# A minibinder for an ABM domain-containing protein

The target is an ABM domain-containing protein with this sequence: MAVVMTFVWPEITPELYDTARKRVRWEDESPDGCVLHAAWFTADGLNVLDIWESEEHFARFIAGRIEPVLKGELGVKSDPQPEFFPLHRRFVAPGVSGAA

The starting minibinder is: MSAAARRYLRRLPSGEAREIFARAYERLRERIRELGPDVPKEELVEYLAKDVEELGGEPDEEQLRVLVYFAWMEITRAIRRAR

Structure prediction before any mutation:
Amino acid sequence: MAVVMTFVWPEITPELYDTARKRVRWEDESPDGCVLHAAWFTADGLNVLDIWESEEHFARFIAGRIEPVLKGELGVKSDPQPEFFPLHRRFVAPGVSGAA
Amino acid sequence: MSAAARRYLRRLPSGEAREIFARAYERLRERIRELGPDVPKEELVEYLAKDVEELGGEPDEEQLRVLVYFAWMEITRAIRRAR
Repeated sequence: MAVVMTFVWPEITPELYDTARKRVRWEDESPDGCVLHAAWFTADGLNVLDIWESEEHFARFIAGRIEPVLKGELGVKSDPQPEFFPLHRRFVAPGVSGAA
Repeated sequence: MSAAARRYLRRLPSGEAREIFARAYERLRERIRELGPDVPKEELVEYLAKDVEELGGEPDEEQLRVLVYFAWMEITRAIRRAR
């Protein structure tokens, strides 16, 4: 069952996010089961909204590709606390590009 | 054990492997409770690998990292809810 996932990650700045994006290359080598990724910043830090085919797909991606870069290479100390919800319905307007 | 972790373990290739990893997973959860949420996940990966080997299983790095992540998430959520 596809899931909607959200978290807030105070430690991640726009600069750290962009560095991680370049190193992990998740737009060029999209992870298995990733359906949608949106990220924005507030006073509370990085905010993420994802849709994944399963919680397992997210866990494989975060543990296998994200954490080695963020914790191993970039010195990030904290972790986000993702919340998962069953996906009820997904709609993407026609003509929307997947590229960002 | 979370539903996600249970589902992951069900996909292991044999009933013996599933039992070994399920037992090791429960011990891992207790270890995280003892050490607290700030324990480095690499330390937990090493702990889980050793325990799986002692139980007669074959540790695989991807499996270990995924299970450590599930256990860590499970316990840290429980700690937050208790506050």

Every structure and outcome here comes from computed predictions of the interface, and none is measured.

## The target's helical face and the binder's helices

The first step is V66Y, in the binder's fourth helix, where valine rests against the target's Arg60. Is the variant predicted to bind more tightly than the starting design? No, far less tightly. The model cannot place it on the target with confidence, which suggests that a tyrosine ring is too large for this spot. The starting design remains the current lead, on which each change is made until another design replaces it.

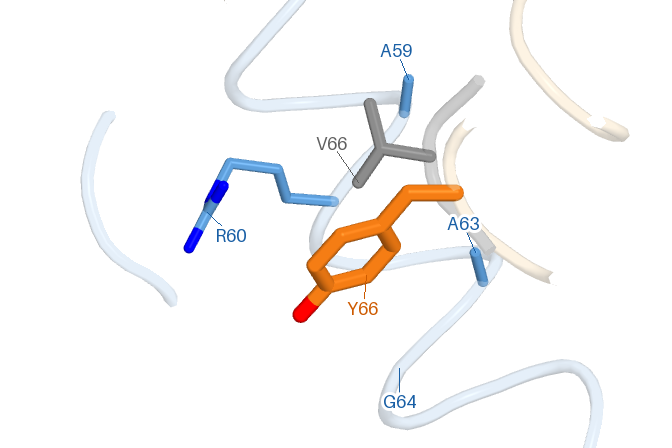
V66Y beside the target's Ala59, Arg60, Ala63 and Gly64, with the old side chain gray, the new one orange and target residues blue. The close-ups each come from a single predicted structure, whose polar contacts are dashed; the text goes by what most predictions agree on, which may be fewer bonds.

L48F changes a leucine in the binder's third helix that has no lasting contact with the target. Does predicted binding go up, go down or stay flat? It stays flat. Phenylalanine does not reach the target either, so its added bulk apparently goes unused.

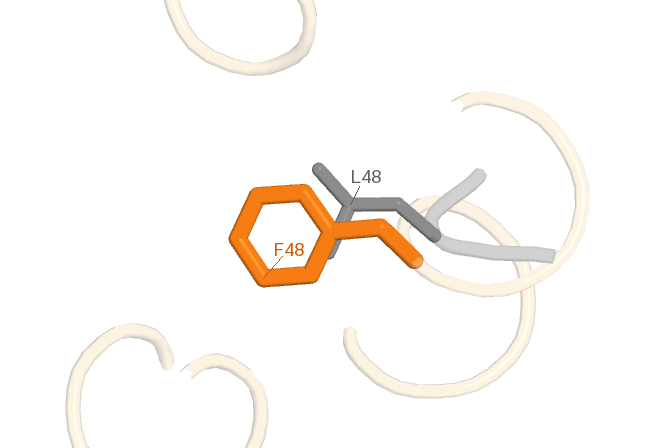
L48F, with no target residue near enough to be drawn.

Y8H replaces a tyrosine in the binder's first helix that leans on the target's Glu56. Would you expect it to improve, impair or maintain binding? It likely maintains it. Histidine keeps the contact and adds a hydrogen bond to Glu56. That bond may be worth little because water can satisfy both partners just as well.

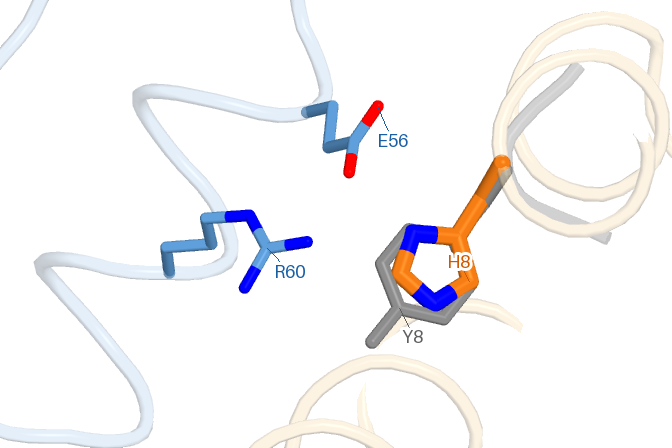
Y8H with the target's Glu56 and Arg60.

One turn earlier, the binder's Ala4 touches the target's Glu55. Can you tell whether A4R improves or worsens predicted binding? Neither; it looks neutral. Arginine stays against Glu55 and forms a salt bridge with it, but the cost of ordering a long, flexible side chain may cancel the attraction.

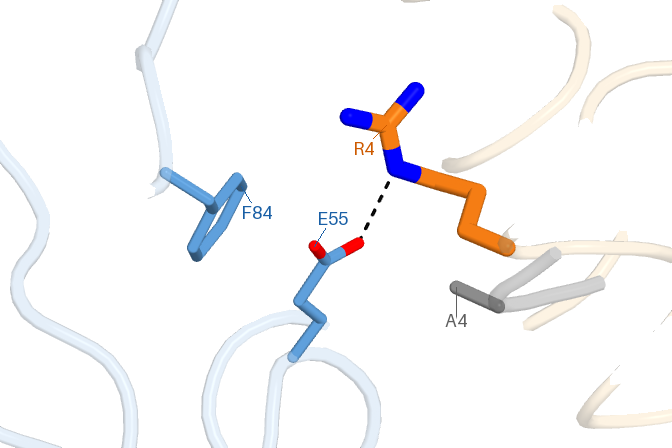
A4R with the target's Glu55 and Phe84.

K41N/Y69M/R80H alters three binder sites. Lys41, in the third helix, forms salt bridges with the target's Glu67 and Asp79, close to the like-charged Lys71. In the fourth helix, Tyr69 covers the target's Phe58, Ala59 and Ile62, and Arg80 lies along its Gln81. Does this hurt or help in the prediction? It hurts badly, and no reliable binding arrangement emerges. Losing the lysine's charge is a plausible cause, but this step cannot separate the changes.

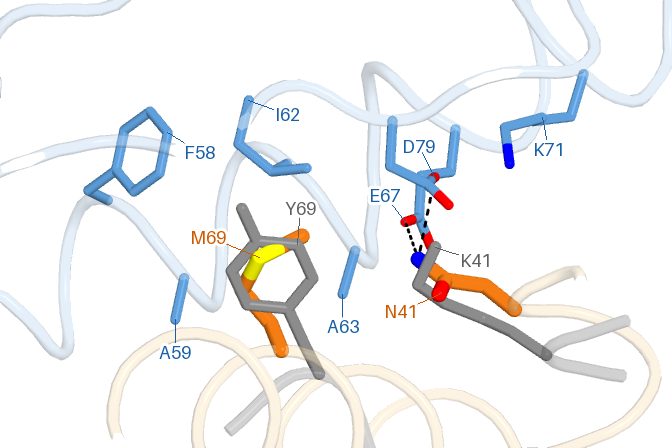
Y69M and K41N among the target's Phe58, Ala59, Ile62, Glu67, Lys71 and Asp79.

K41P changes only that lysine, the partner of the target's Glu67 and Asp79. Is the modelled binding tighter than the current lead's? No, it is much weaker, with no dependable placement on the target. Proline cannot form salt bridges, and because it lacks a backbone NH, it may also disturb the helix.

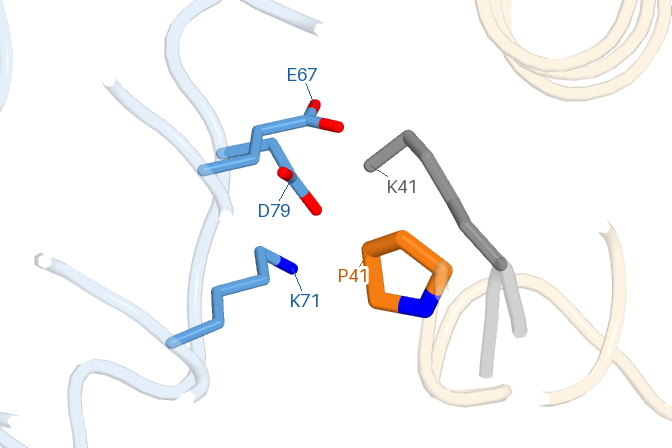
K41P with the target's Glu67, Lys71 and Asp79.

E62Y/V66Y/R77K runs along the binder's fourth helix. Glu62 pairs with the target's Arg60, Val66 touches the same arginine, and Arg77 hydrogen-bonds to the backbone of the target's Pro82. Is predicted binding up, down or flat? Sharply down, and the complex is again uncertain. V66Y alone does comparable damage, so we learn little about the other two changes.

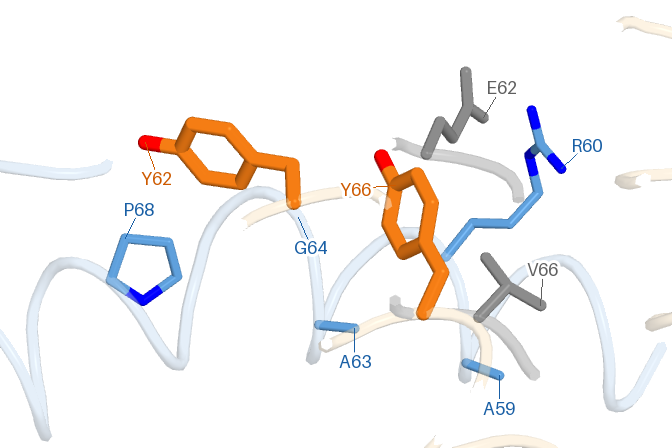
V66Y and E62Y near the target's Ala59, Arg60, Ala63, Gly64 and Pro68.

K41A trims the lysine between the target's Glu67 and Asp79 to a methyl group. What is your estimate: is binding improved, impaired or maintained? It is likely impaired, though less than with proline, and the model finds no convincing fit. Alanine suits a helix well, so the missing charge and reach are the probable cause.

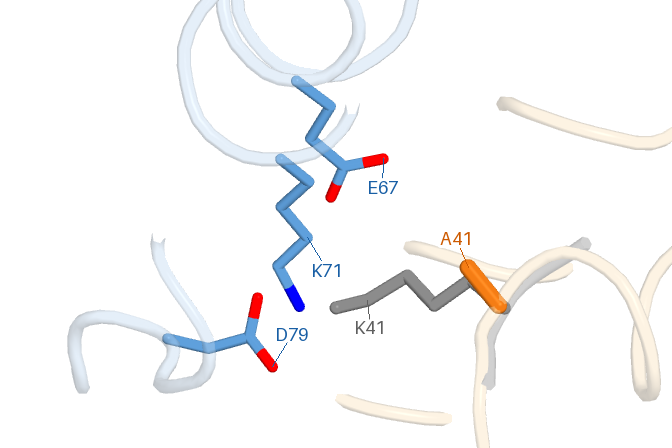
K41A with the target's Glu67, Lys71 and Asp79.

## The contacts around the target's Glu56 and Gln81

Arg11, in the binder's first helix, makes a salt bridge with the target's Glu56 while sitting near its positive Arg60. Does R11S improve or worsen the computed binding? Neither, by any clear margin. Serine makes no persistent contact with the target. An attraction and a repulsion disappear together, and they may roughly cancel.

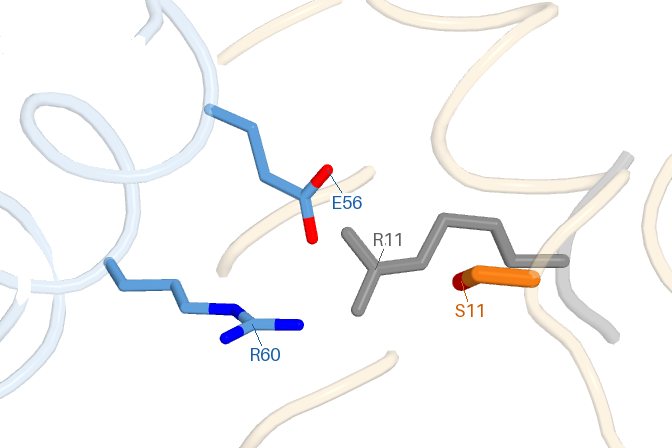
R11S with the target's Glu56 and Arg60.

Y8W puts a larger ring in place of the binder tyrosine that meets the target's Glu56. Would you say it hurts or helps? Neither, in the prediction. Tryptophan lies against Glu56 just as tyrosine does. With histidine also neutral, this position seems indifferent to ring size.

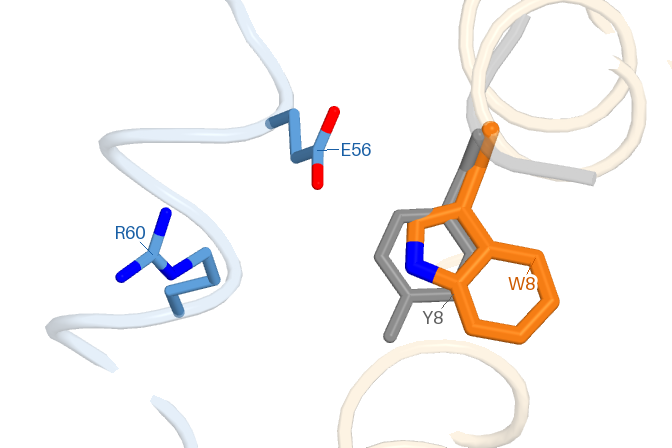
Y8W with the target's Glu56 and Arg60.

Y8R/F70G/R80K changes that tyrosine, the binder's Arg80 beside the target's Gln81, and Phe70, a fourth-helix residue pressed against the target's Glu56 and Ala59. Is this variant expected to bind more tightly? No, less tightly, and its position on the target is unresolved. Glycine removes a hydrophobic contact and tends to loosen helices, making it a suspect, although it is not tested alone.

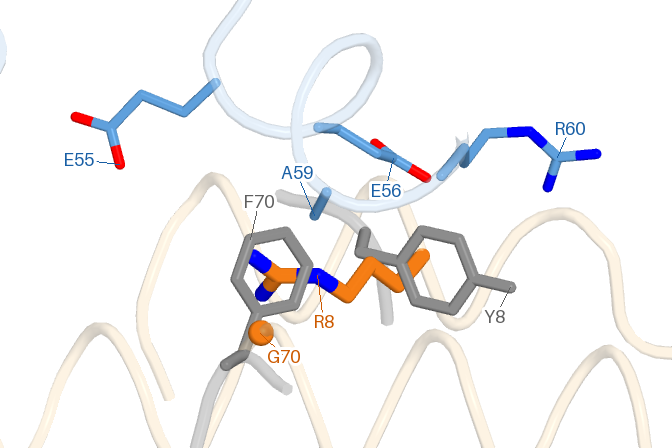
Y8R and F70G with the target's Glu55, Glu56, Ala59 and Arg60.

R80I swaps the binder's arginine next to the target's Gln81 for a branched, nonpolar side chain. Up, down or flat for predicted binding? Flat. Isoleucine still touches Gln81, so the contact does not appear to need a positive charge.

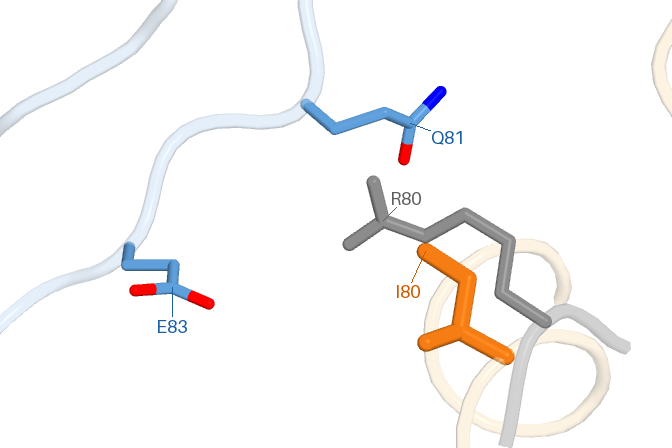
R80I with the target's Gln81 and Glu83.

F70L replaces the binder's aromatic ring over the target's Glu56 and Ala59. Do you expect it to improve, impair or maintain binding? It likely improves it, and by a lot, so this variant becomes the current lead.

Leucine keeps only the Ala59 contact, but the binder's first helix gains ground: Ala4 now meets the target's Glu56, and Arg7 meets Ser54 and Glu56. Meanwhile the binder's Glu62 loses its salt bridge to Arg60, and its Arg77 loses the hydrogen bond to Pro82. A smaller side chain that is still hydrophobic may let the helices settle more snugly onto the target.

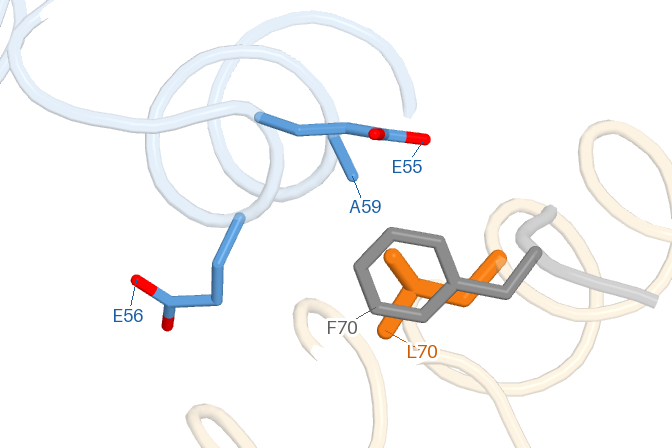
F70L with the target's Glu55, Glu56 and Ala59.

## From the target's helices to the loop at Asp79

On the Leu70 design, K41R/V66T/T76S changes three binder residues. Lys41 bridges the target's Glu67 and Asp79, Val66 touches its Arg60, and Thr76, in the fourth helix, only grazes its Gln81. Can you say whether predicted binding improves or worsens? Neither; it comes out about even, and the changes are not kept.

Arg41 preserves both salt bridges, Thr66 touches Ala59 as well as Arg60, and Ser76 still just brushes Gln81. The binder's Glu62 regains Arg60 and its Leu70 reaches Glu56, while its first helix gives up some contacts. These gains and losses may balance.

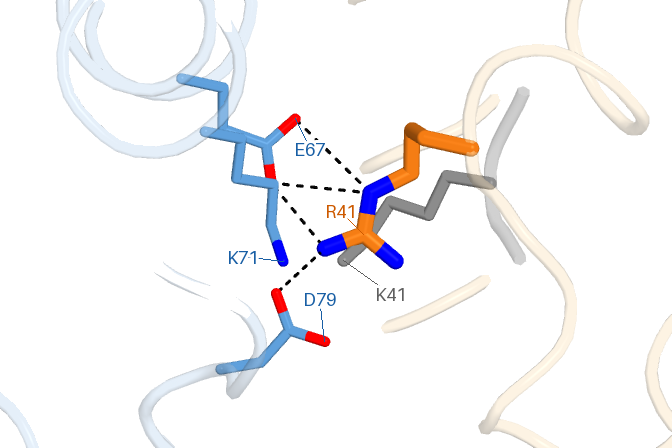
K41R with the target's Glu67, Lys71 and Asp79.

In the current lead, the binder's Tyr8 and Arg11 both touch the target's Glu56 and Arg60, with Arg11 forming a salt bridge to Glu56, and Arg80 lies against the target's Gln81. Does Y8H/R11H/R80E hurt or help the modelled binding? It hurts.

His8 keeps its contacts and hydrogen-bonds to Glu56, but His11 scarcely reaches that residue, Glu80 loses hold of the target, and the binder's Arg7 leaves Ser54. Trading two arginines for a histidine and an acid probably suits this acidic surface poorly, though no single change can be blamed.

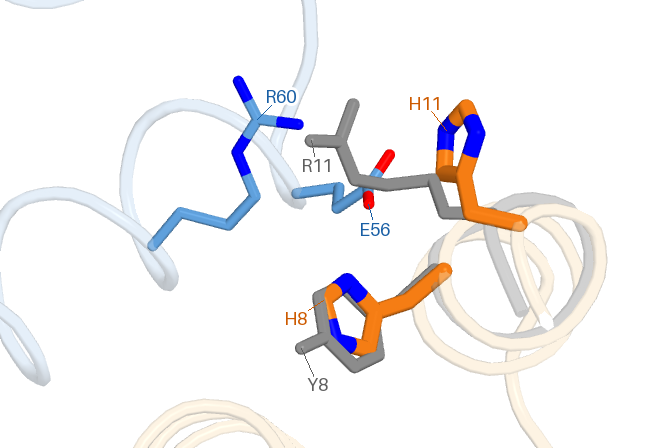
Y8H and R11H with the target's Glu56 and Arg60.

Next comes R7Q/Y8D/Y69M. The binder's Arg7 touches the target's Ser54 and pairs with Glu56, Tyr8 meets Glu56 and Arg60, and Tyr69 spans Phe58, Ala59, Ile62, Ala63 and Glu67. Is the variant predicted to bind more tightly than the current lead? No, about as tightly.

Gln7 hydrogen-bonds to Ser54 and still touches Glu56. Asp8 pairs with Arg60, at the price of sitting beside the negative Glu56. Met69 keeps the tyrosine's contacts except Phe58, and the binder's Met73 now reaches Ala59. In this combination, a flexible hydrophobic side chain seems able to stand in for the ring.

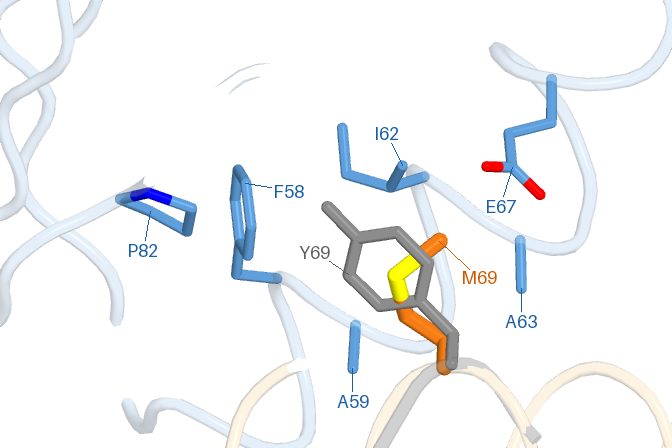
Y69M with the target's Phe58, Ala59, Ile62, Ala63, Glu67 and Pro82.

R77Y changes a binder arginine that, in the current lead, forms a salt bridge with the target's Glu55. Does computed binding rise, fall or stay flat? It falls. Tyrosine finds no stable contact with the target, and the lost charge pair is the likely reason. Unlike the dispensable bridge from the binder's Arg11, this one seems to matter.

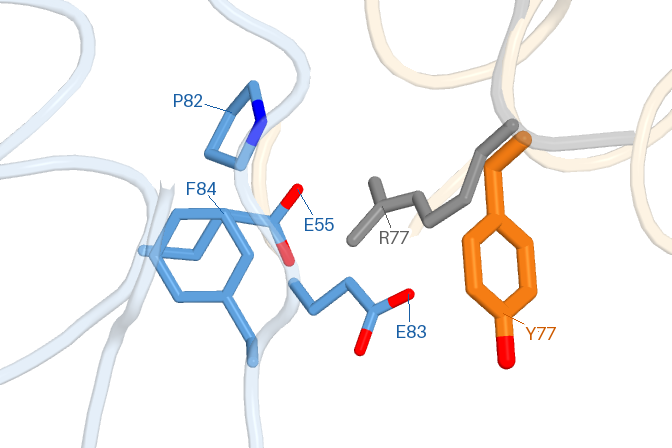
R77Y with the target's Glu55, Pro82, Glu83 and Phe84.

Y8F/K41P/T76H changes the binder's tyrosine at the target's Glu56 and Arg60, its lysine between Glu67 and Asp79, and its threonine at the edge of Gln81. What would you estimate: binding improved, impaired or maintained? Likely impaired.

Phe8 keeps the tyrosine's contacts, and His76 gains a hydrogen bond to Gln81. Pro41 touches Asp79 but forms neither salt bridge. The binder's Glu42 now pairs with the target's Lys71 while approaching the like-charged Glu67, and Ala4 and Arg7 lose some contacts. The earlier single changes at position 41 make proline the leading suspect.

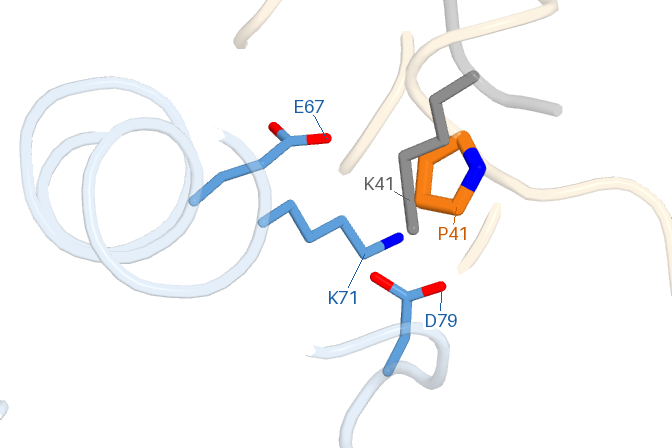
K41P with the target's Glu67, Lys71 and Asp79.

K41R/Q63H/V66T changes the binder's Lys41, which pairs with the target's Glu67 and Asp79, and Val66, which touches Arg60, together with Gln63, a fourth-helix residue with no regular target contact. Can you tell whether it improves or worsens predicted binding? It improves it, and this variant becomes the current lead.

Arg41 holds both salt bridges, Thr66 touches Ala59 and Arg60, and His63 stays clear of the target. The binder's Glu62 again pairs with Arg60 and its Leu70 reaches Glu56, while the first helix sheds some contacts. The same shifts appear with the neutral K41R/V66T/T76S, so they do not explain the gain. Adding His63 or keeping Thr76 might account for it, but neither is isolated.

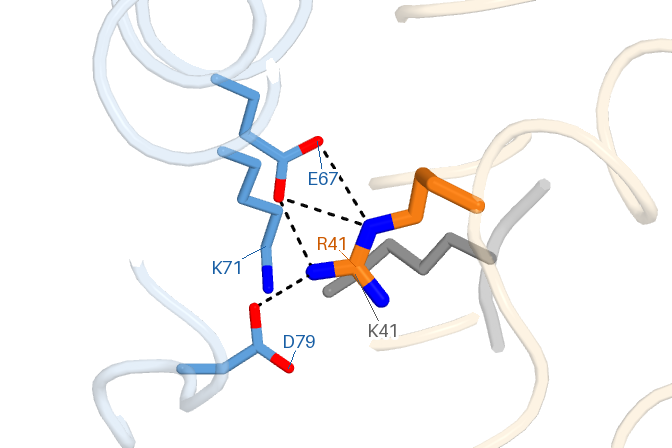
K41R with the target's Glu67, Lys71 and Asp79.

## What the target wants from a binder

The best design overall carries K41R/Q63H/V66T/F70L. It is predicted to bind far better than the starting design, with a confidently modelled interface.

Its sequence is: MSAAARRYLRRLPSGEAREIFARAYERLRERIRELGPDVPREELVEYLAKDVEELGGEPDEEHLRTLVYLAWMEITRAIRRAR

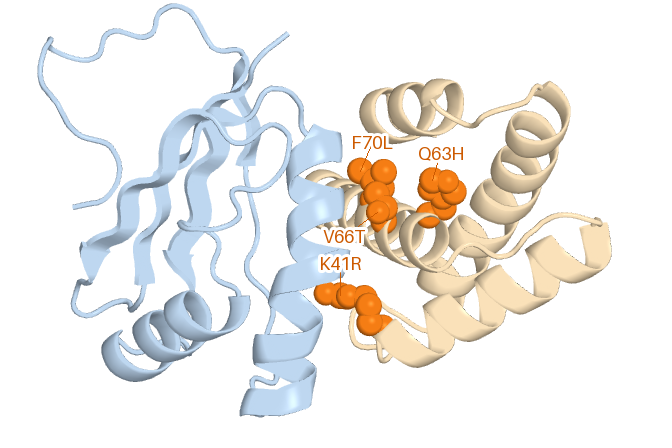
The final complex, with the target pale blue, the binder pale orange and the side chains that differ from the start as orange spheres.

The predictions favor a binder whose fourth helix lays well-fitted, largely nonpolar side chains across the target's Phe58, Ala59 and Ile62. Binder position 70 matters most clearly, with leucine much preferred to phenylalanine. Position 69 takes tyrosine or, in one combination, methionine. Position 66 suits a small branched residue, valine or threonine, next to the target's Ala59 and Arg60. The binder's Met73 reaches the target's Phe58, Pro82 and Phe84, and its Trp72 meets Asp79, though neither is tested by substitution.

Around that patch, the predictions favor long, positive side chains at two binder positions: lysine or arginine at 41 for the target's Glu67 and Asp79, and arginine at 77 for Glu55. Binder positions 4, 8, 11 and 80 are more forgiving when changed singly, and an added hydrogen bond or salt bridge from the first helix brings no clear predicted gain.

The choices to avoid are tyrosine at binder position 66 or 77, and alanine or proline at 41. Glycine at 70, and glutamate at 80 near the target's Glu83, also look unfavorable, though that evidence comes only from combined changes.